Q: The target is HsaB, the reductase subunit of a flavin-dependent monooxygenase from Eubacteriales. Its sequence is: MSENNIRSAMNAMTHGVYVIGTHADEKYNLMTAAWLSQISGRPPMLMAAVSKSHYTAELLKASSKFSVSVLTKDQRDIALKCGSVSGRKKDKLAEVDVIFTEEELPFIKGAAACIICEVTSVKESADHCLFIAEAVRGQMFSGEALLYREKDFF

The starting design is a 91-residue minibinder: MDYKKMEKDELWDIIFKLVRESPNEEFEKIYEIAKEIIRQIRAGEDDNEWDDPDPHILDLKDYIAEALPDELKKEFKRRMKEFEKELDAQQ

This is the structural model for those sequences.
């Protein structure tokens, strides 16, 4: 007999693994995110759901631009480093190699791709801000994208 | 050592170093630190920037397992299953 198992069912969804790079008021952050999706093709747009309590949400409200690094299969350690502690407490740029864009946004060196986004609106859900943005520039590099694989739990 | 008393970023710094440099030799220490990190995430006590704790717990376990030789990888997975079952029972 199965019980209602919303959490397990939602965890069956496949996600990419990304790092959001932000810059506002001489402050930078890197945040690991899985809750990113394209939401328009013409123009190209995406959304990012960021917890209301996270430092990245504060920086995005202060600045309208962010980068998205599409991580490779070889960058799981970077995903852990960027997600494991708040940027309020630790300078994550000292912990990972980044490249700065012309917009002065950090992105992960060696990522499979970089997308530069400009926020066009912000909505709120229960515990997250939904940042809706236009993808204004993008560059492909190399490497196979990192996914959260559907698999058995331990 | 009592990892419950350590600063949260210190736990992450230590586990990254151990897994990178001496995963086989420090297996028992890695396991104890991983347990405390997972307990903190499950309890909402960590100071993190994830959007969902479950994928990131899995990423941590996979990161550790991928660094281990086959025998230790199997033992790590067996111990983690038991530990997480114990955590679930405490709810």
């Amino acid at each position: 007999m199965s019980e209602n198992n919303i959490r397990s069912a939602m965890n069956a969804m496949t996600h990419g693994v990304y790092v959001i790079g932000t810059h506002a008021d001489e402050k930078y952050n890197l945040m690991t995110a899985a809750w990113l999706s394209q939401i328009s093709g013409r123009p190209p747009m995406l959304m990012a759901a960021v917890s209301k309590s996270h430092y990245t949400a504060e920086l995005l409200k202060a600045s309208s631009k962010f980068s998205v690094s599409v991580l490779t299969k070889d960058q799981r350690d970077i995903a852990l480093k960027c997600g494991s502690v708040s940027g309020r407490k630790k300078d994550k740029l000292a912990e990972v190699d980044v490249i700065f864009t012309e917009e002065e946004l950090p992105f992960i060196k060696g990522a499979a791709a970089c997308i530069i986004c400009e926020v066009t609106s912000v909505k709120e859900s229960a515990d997250h801000c939904l940042f809706i943005a236009e993808a204004v520039r993008g560059q492909m590099f190399s490497g196979e994208a990192l996914l959260y694989r559907e698999k058995d739990f331990f | 050592m009592d990892y419950k008393k350590m600063e949260k970023d210190e736990l992450w710094d230590i586990i990254f170093k151990l897994v990178r440099e001496s995963p086989n030799e420090e297996f028992e220490k890695i396991y104890e630190i991983a347990k405390e990190i997972i307990r903190q995430i499950r309890a909402g006590e960590d100071d993190n920037e994830w959007d969902d704790p479950d994928p990131h717990i899995l990423d941590l376990k996979d990161y550790i397992a991928e660094a281990l030789p086959d025998e230790l990888k199997k033992e790590f997975k067996r111990r983690m299953k038991e530990f997480e079952k114990e955590l679930d029972a405490q709810q």

How does it sit on the target?

A: All structures and binding effects described here are computed, not measured. A binder loop, from Asp47 to Asp52, lies against target residues including Trp35, His54 and Ser86. The binder's third helix runs past the target's Arg76, Leu80, Tyr148 and Phe154, while its first helix meets target Leu80, Lys81, Ser84 and Lys90. This design is the initial running best, and each mutant is built on and compared with the running best of the moment.

Q: What does D52K do in the binder's loop?

A: It is computed to be unfavorable. Asp52 forms a salt bridge with target Arg7 and rests against target Trp35. The mutant has no reliable pose, but lysine plausibly turns attraction to the arginine into repulsion.

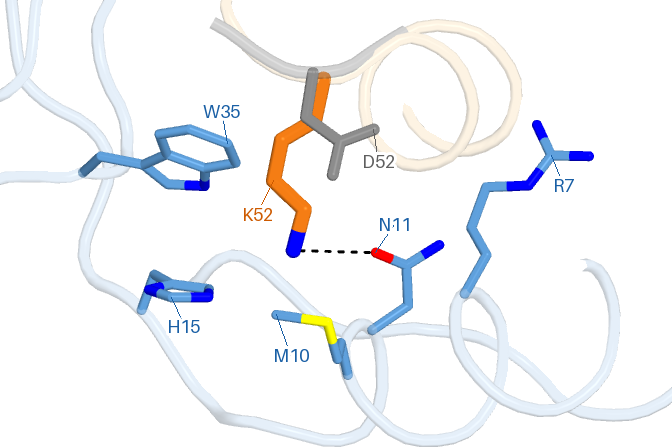
D52K, with the old side chain gray, the new one orange, and target residues including Arg7 and Trp35 blue. Only one of the repeated predictions is pictured each time, with dashes for its possible hydrogen bonds; the text follows the consensus of the predictions, so the two can differ.

Q: And Y63F, in the third helix?

A: The computed effect is neutral, so the running best stays. Binder Tyr63 lies against target Asp77 and Leu80. Phenylalanine's placement is uncertain, though the result suggests the hydroxyl is dispensable.

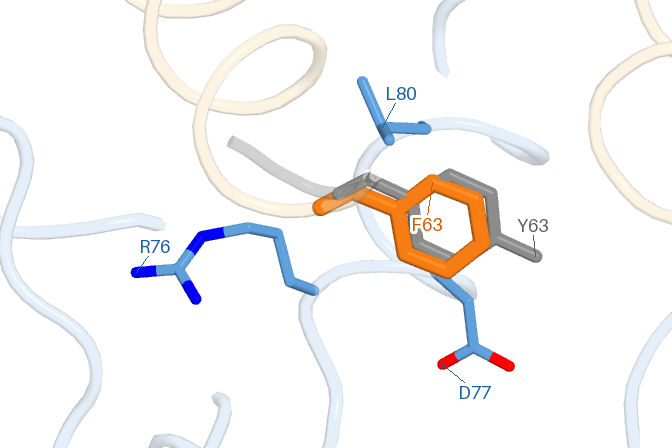
Y63F beside target Arg76, Asp77 and Leu80.

Q: What about Y63H at the same position?

A: Histidine is computed to be unfavorable. Its contacts are unresolved, but a smaller, more polar ring may cover target Leu80 less well than tyrosine or phenylalanine.

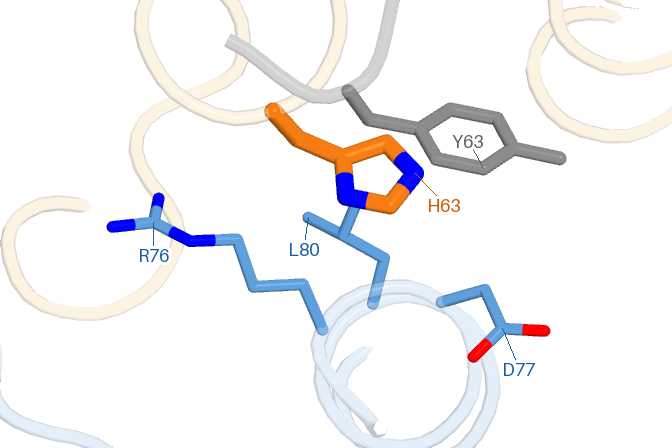
Y63H with target Arg76, Asp77 and Leu80.

Q: How does the loop mutation D51I fare?

A: It is computed to be unfavorable. Binder Asp51 nestles against target Ala33, Ala34 and Trp35, hydrogen bonding to the backbone of the latter two. No dependable pose emerges for isoleucine, but its side chain cannot make those bonds, a likely cost.

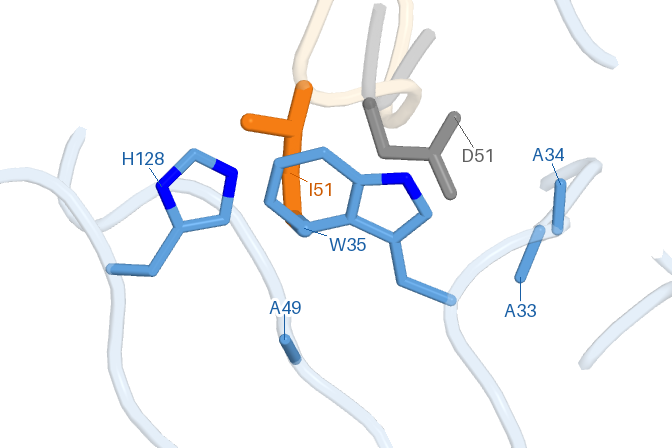
D51I near target Ala33, Ala34 and Trp35.

Q: What if L58Q and Y63I are combined in the third helix?

A: Together they are computed to be unfavorable. Binder Leu58 ordinarily touches target Phe154, and binder Tyr63 covers target Asp77 and Leu80. Either mutation could erode nonpolar packing, but the new arrangement is uncertain and neither is tested alone.

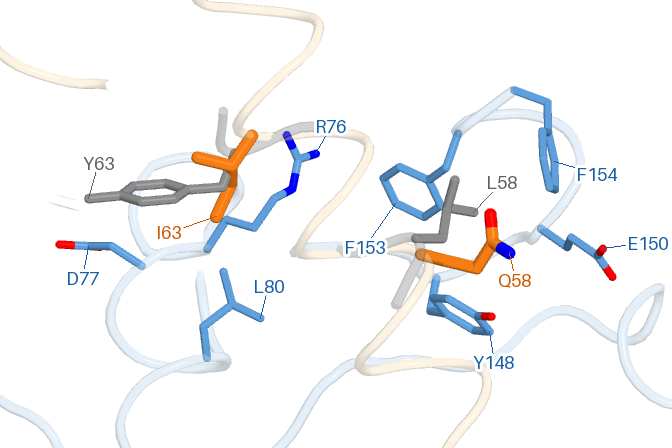
L58Q and Y63I with target Asp77, Leu80, Tyr148 and Phe154.

Q: And D13A in the first helix with L60A in the third?

A: This pair is computed to be unfavorable. Binder Asp13 makes a salt bridge to target Lys90, although the like-charged target Glu95 is close. Binder Leu60 only grazes target Leu80. The alanines cannot be placed reliably; losing the bridge or loosening the binder's own packing might be responsible.

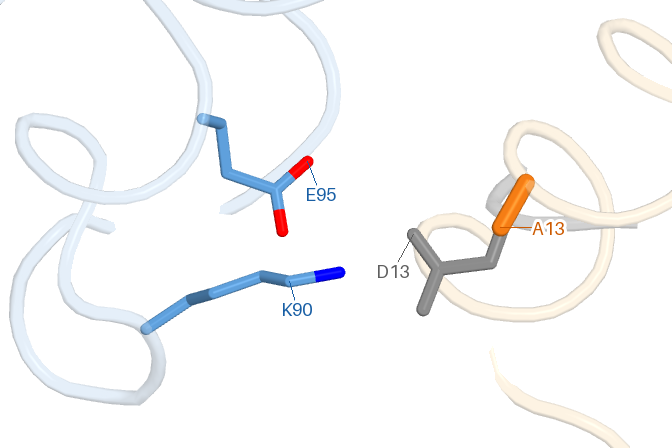
D13A, overlaid on the earlier design's pose, with target Lys90 and Glu95.

Q: What happens with K61G?

A: Glycine here is computed to be unfavorable. Lys61, in the binder's third helix, leans on target Phe154. The mutant's geometry is unclear, but glycine has no side chain to offer and tends to destabilize helices, and either could matter.

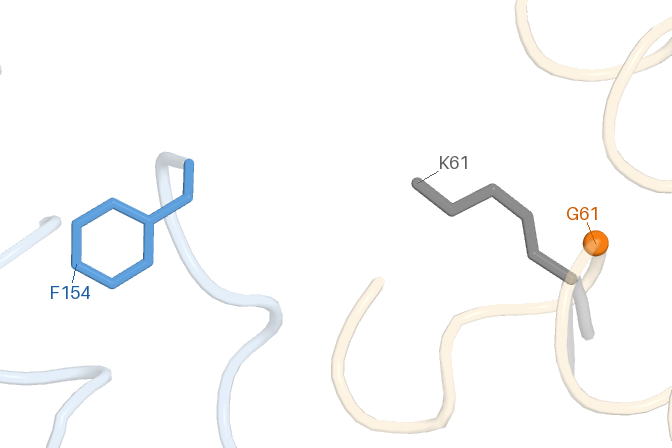
K61G next to target Phe154.

Q: How about D47Y in the loop?

A: That mutation is computed to be unfavorable. Binder Asp47 has a salt bridge with target Lys89 and a main-chain hydrogen bond to target Ser86. Losing the charge pair is a reasonable explanation, though tyrosine's contacts are unknown.

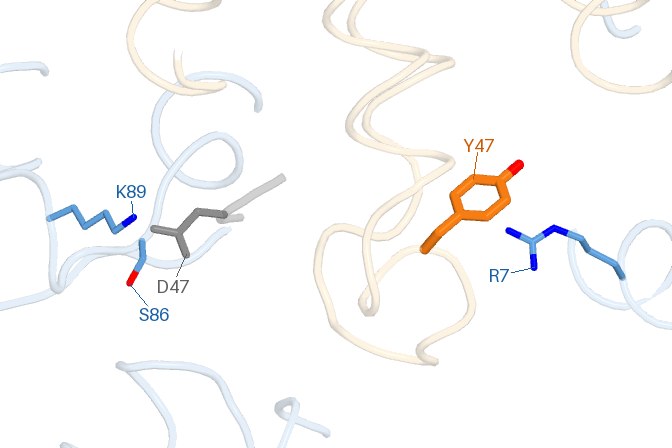
D47Y, overlaid on the earlier design's pose, with target Arg7, Ser86 and Lys89.

Q: What does P55I do, early in the third helix?

A: It is computed to be favorable and becomes the running best. Binder Pro55 touches target Tyr148; isoleucine keeps that contact and also reaches target His15, perhaps filling the space better. Elsewhere, binder Asn48 gains contacts with target His54 and Ser84, while binder Asp52 and Asp59 lose their salt bridges. One like-charge pairing disappears and another appears, so the effect may not be purely local.

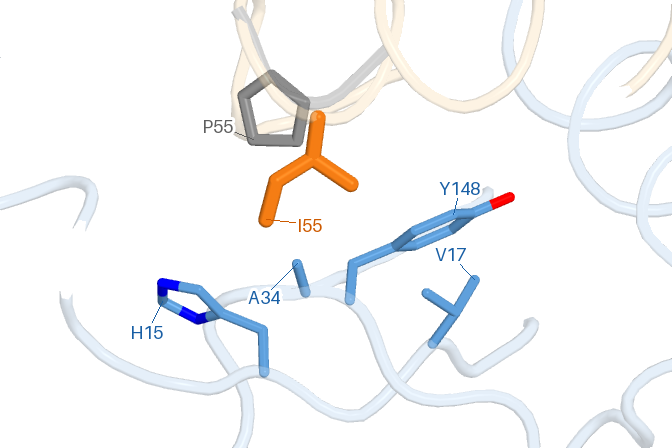
P55I among target His15, Val17, Ala34 and Tyr148.

Q: And D88E, in the fourth helix?

A: It comes out neutral in the computation and is not kept. In the running best, Asp88 forms a salt bridge with target Arg7, whereas glutamate merely brushes target Asn4. That bridge apparently contributes little.

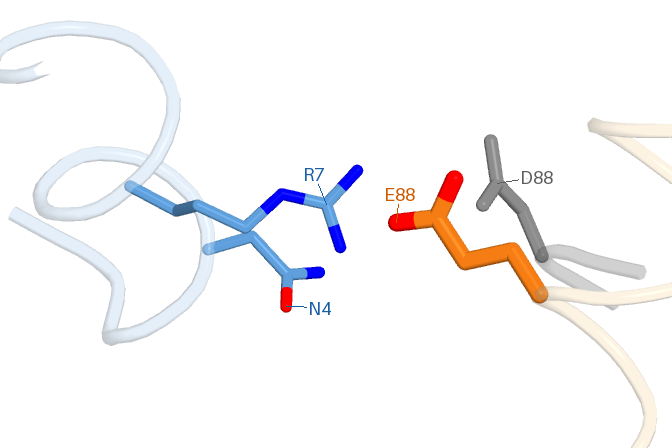
D88E with target Asn4 and Arg7.

Q: What about E49D in the loop with D54A in the third helix?

A: The combination is computed to be neutral, and neither is carried forward. Binder Asp49 retains much of the glutamate's network, including target Asn29 and Lys92, but no longer reaches target His54, Tyr55 or Thr56. Binder Ala54 gives up a salt bridge to target Arg7 and a hydrogen bond to target Asn11. These contacts may be dispensable, or offset by a new backbone bond between binder Asp51 and target Thr32.

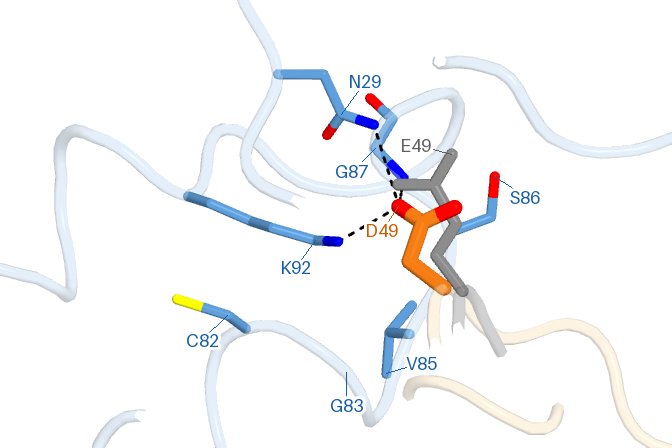
E49D with target Asn29, Gly83, Ser86 and Lys92.

Q: How does D52K fare now that the binder carries Ile55?

A: Again it is computed to be unfavorable. Here binder Asp52 touches and hydrogen bonds to target Trp35, without the salt bridge to target Arg7, so that bridge alone cannot explain both results. Lysine has no trustworthy pose, but its length or charge may suit this spot poorly.

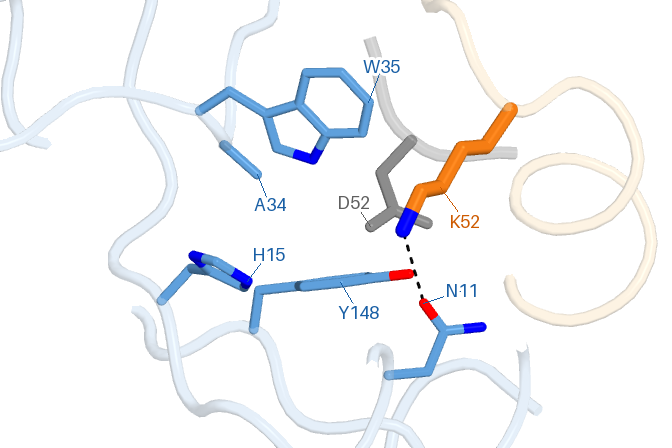
D52K near target Asn11, His15 and Trp35.

Q: And W12I in the first helix together with D52W?

A: This mutant is computed to be strongly unfavorable. Binder Trp12 covers target Leu80, Ser84 and Val85 and hydrogen bonds to that serine's backbone, while binder Asp52 engages target Trp35. Lost packing and a crowded loop are both plausible, but the pose is unresolved and the two effects cannot be separated.

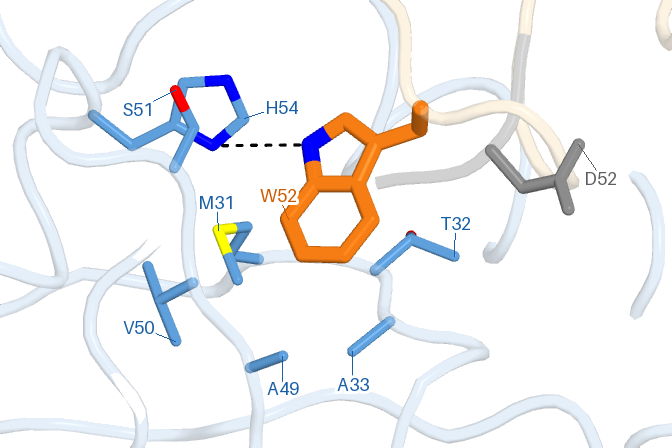
D52W with target Met31, Thr32, Ala33 and His54.

Q: What does D59V do in the third helix?

A: Valine is computed to be strongly favorable, and it joins Ile55 in the running best. Binder Asp59 sits among target Arg76, Leu80 and Tyr148, hydrogen bonding to the tyrosine. Valine keeps the same neighbors without that bond. Binder Asp62 now bonds to target Tyr148 instead, and binder Tyr63 gains contact with target Arg76. A nonpolar side chain probably avoids the cost of burying a carboxylate that has no salt bridge.

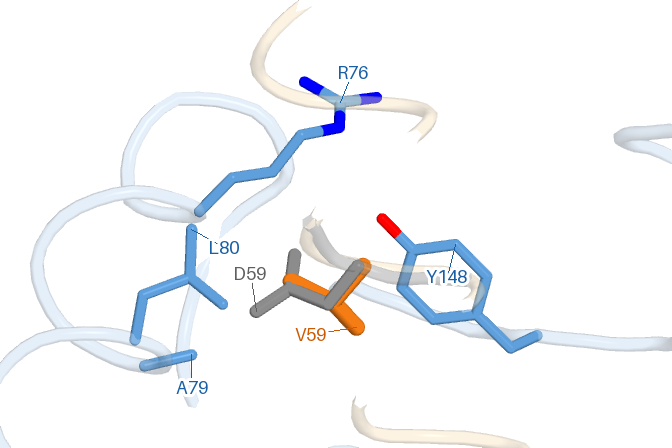
D59V among target Arg76, Ala79, Leu80 and Tyr148.

Q: What about D51N in the loop?

A: The change is computed to be neutral, so Asp51 stays. Asparagine preserves the hydrogen bonds to the backbone of target Ala34 and Trp35 and adds one to that of target Ala49. Taken with D51I, this suggests that hydrogen bonding matters more here than charge.

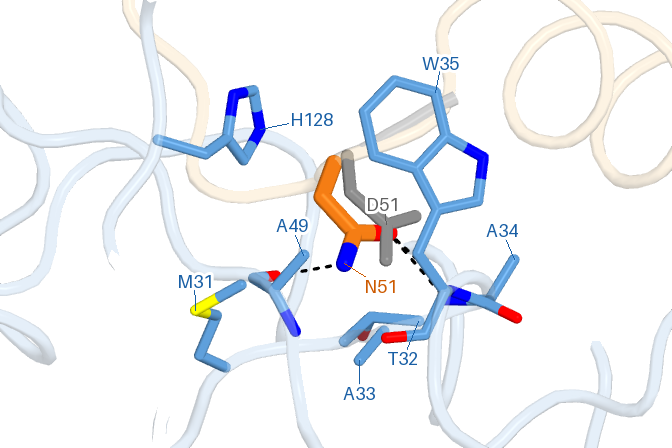
D51N with target Ala34, Trp35 and Ala49.

Q: And K8S in the first helix with H56M in the third?

A: The pair is computed to be favorable, and both enter the running best. Binder Lys8 has no stable target contact, and serine only skims target Ser84. Binder His56 touches and hydrogen bonds to that same serine; methionine keeps only the packing. Binder Lys77 also gains contact with target Phe153. These contacts do not clearly explain the gain, and neither mutation can take sole credit.

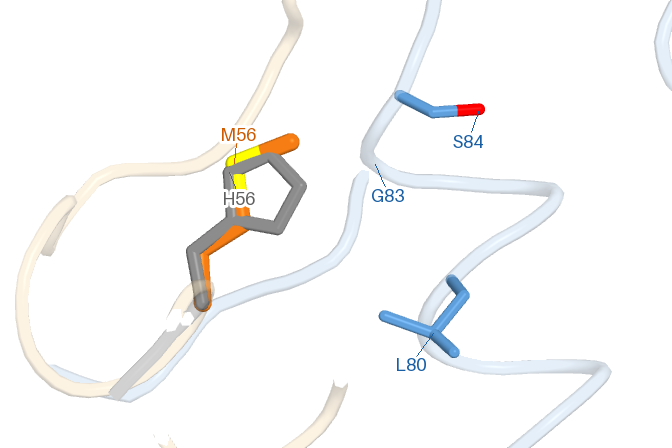
H56M beside target Leu80, Gly83 and Ser84.

Q: How does E66W fare in the third helix?

A: Its computed effect is neutral, leaving the running best unchanged. Binder Glu66 by now scarcely reaches target Arg76, and tryptophan finds no lasting partner. Contacts shift around binder Trp50 and Met56 with no apparent net benefit.

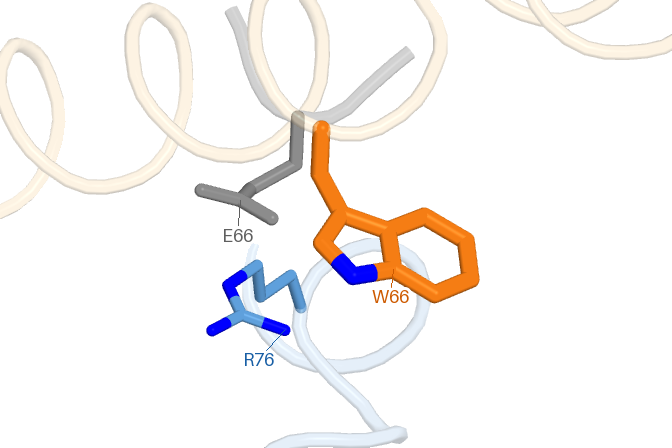
E66W with target Arg76.

Q: Which design is best overall?

A: The one carrying K8S, P55I, H56M and D59V, which is computed to be strongly favorable relative to the start and has a confidently predicted interface. Its sequence is: MDYKKMESDELWDIIFKLVRESPNEEFEKIYEIAKEIIRQIRAGEDDNEWDDPDIMILVLKDYIAEALPDELKKEFKRRMKEFEKELDAQQ

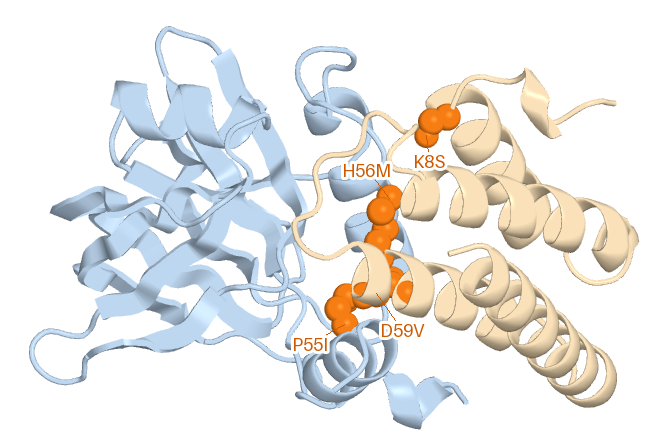
The final complex, with the target pale blue, the binder pale orange, and side chains that differ from the start as orange spheres.

Q: What does this target want from a binder?

A: The predictions favor nonpolar side chains on the binder's third helix: isoleucine at 55 against target His15 and, with that in place, valine at 59 among target Arg76, Leu80 and Tyr148. Tyrosine or phenylalanine suits binder position 63. Binder Met56 and Ser8 are supported only as a pair.

In the binder's loop, they favor polar residues: Asp47 facing target Lys89, aspartate or asparagine at 51 to bond with the target backbone, and Asp52 beside target Trp35. Binder Glu49 makes extensive contacts, though aspartate is tolerated alongside D54A. Keeping binder Trp12, Asp13, Leu58 and Leu60 looks prudent, but that evidence comes from double mutants.

They disfavor tyrosine at binder position 47, isoleucine at 51, lysine at 52, glycine at 61 and histidine at 63. The larger side chains tried at 66 and 88 bring no predicted gain.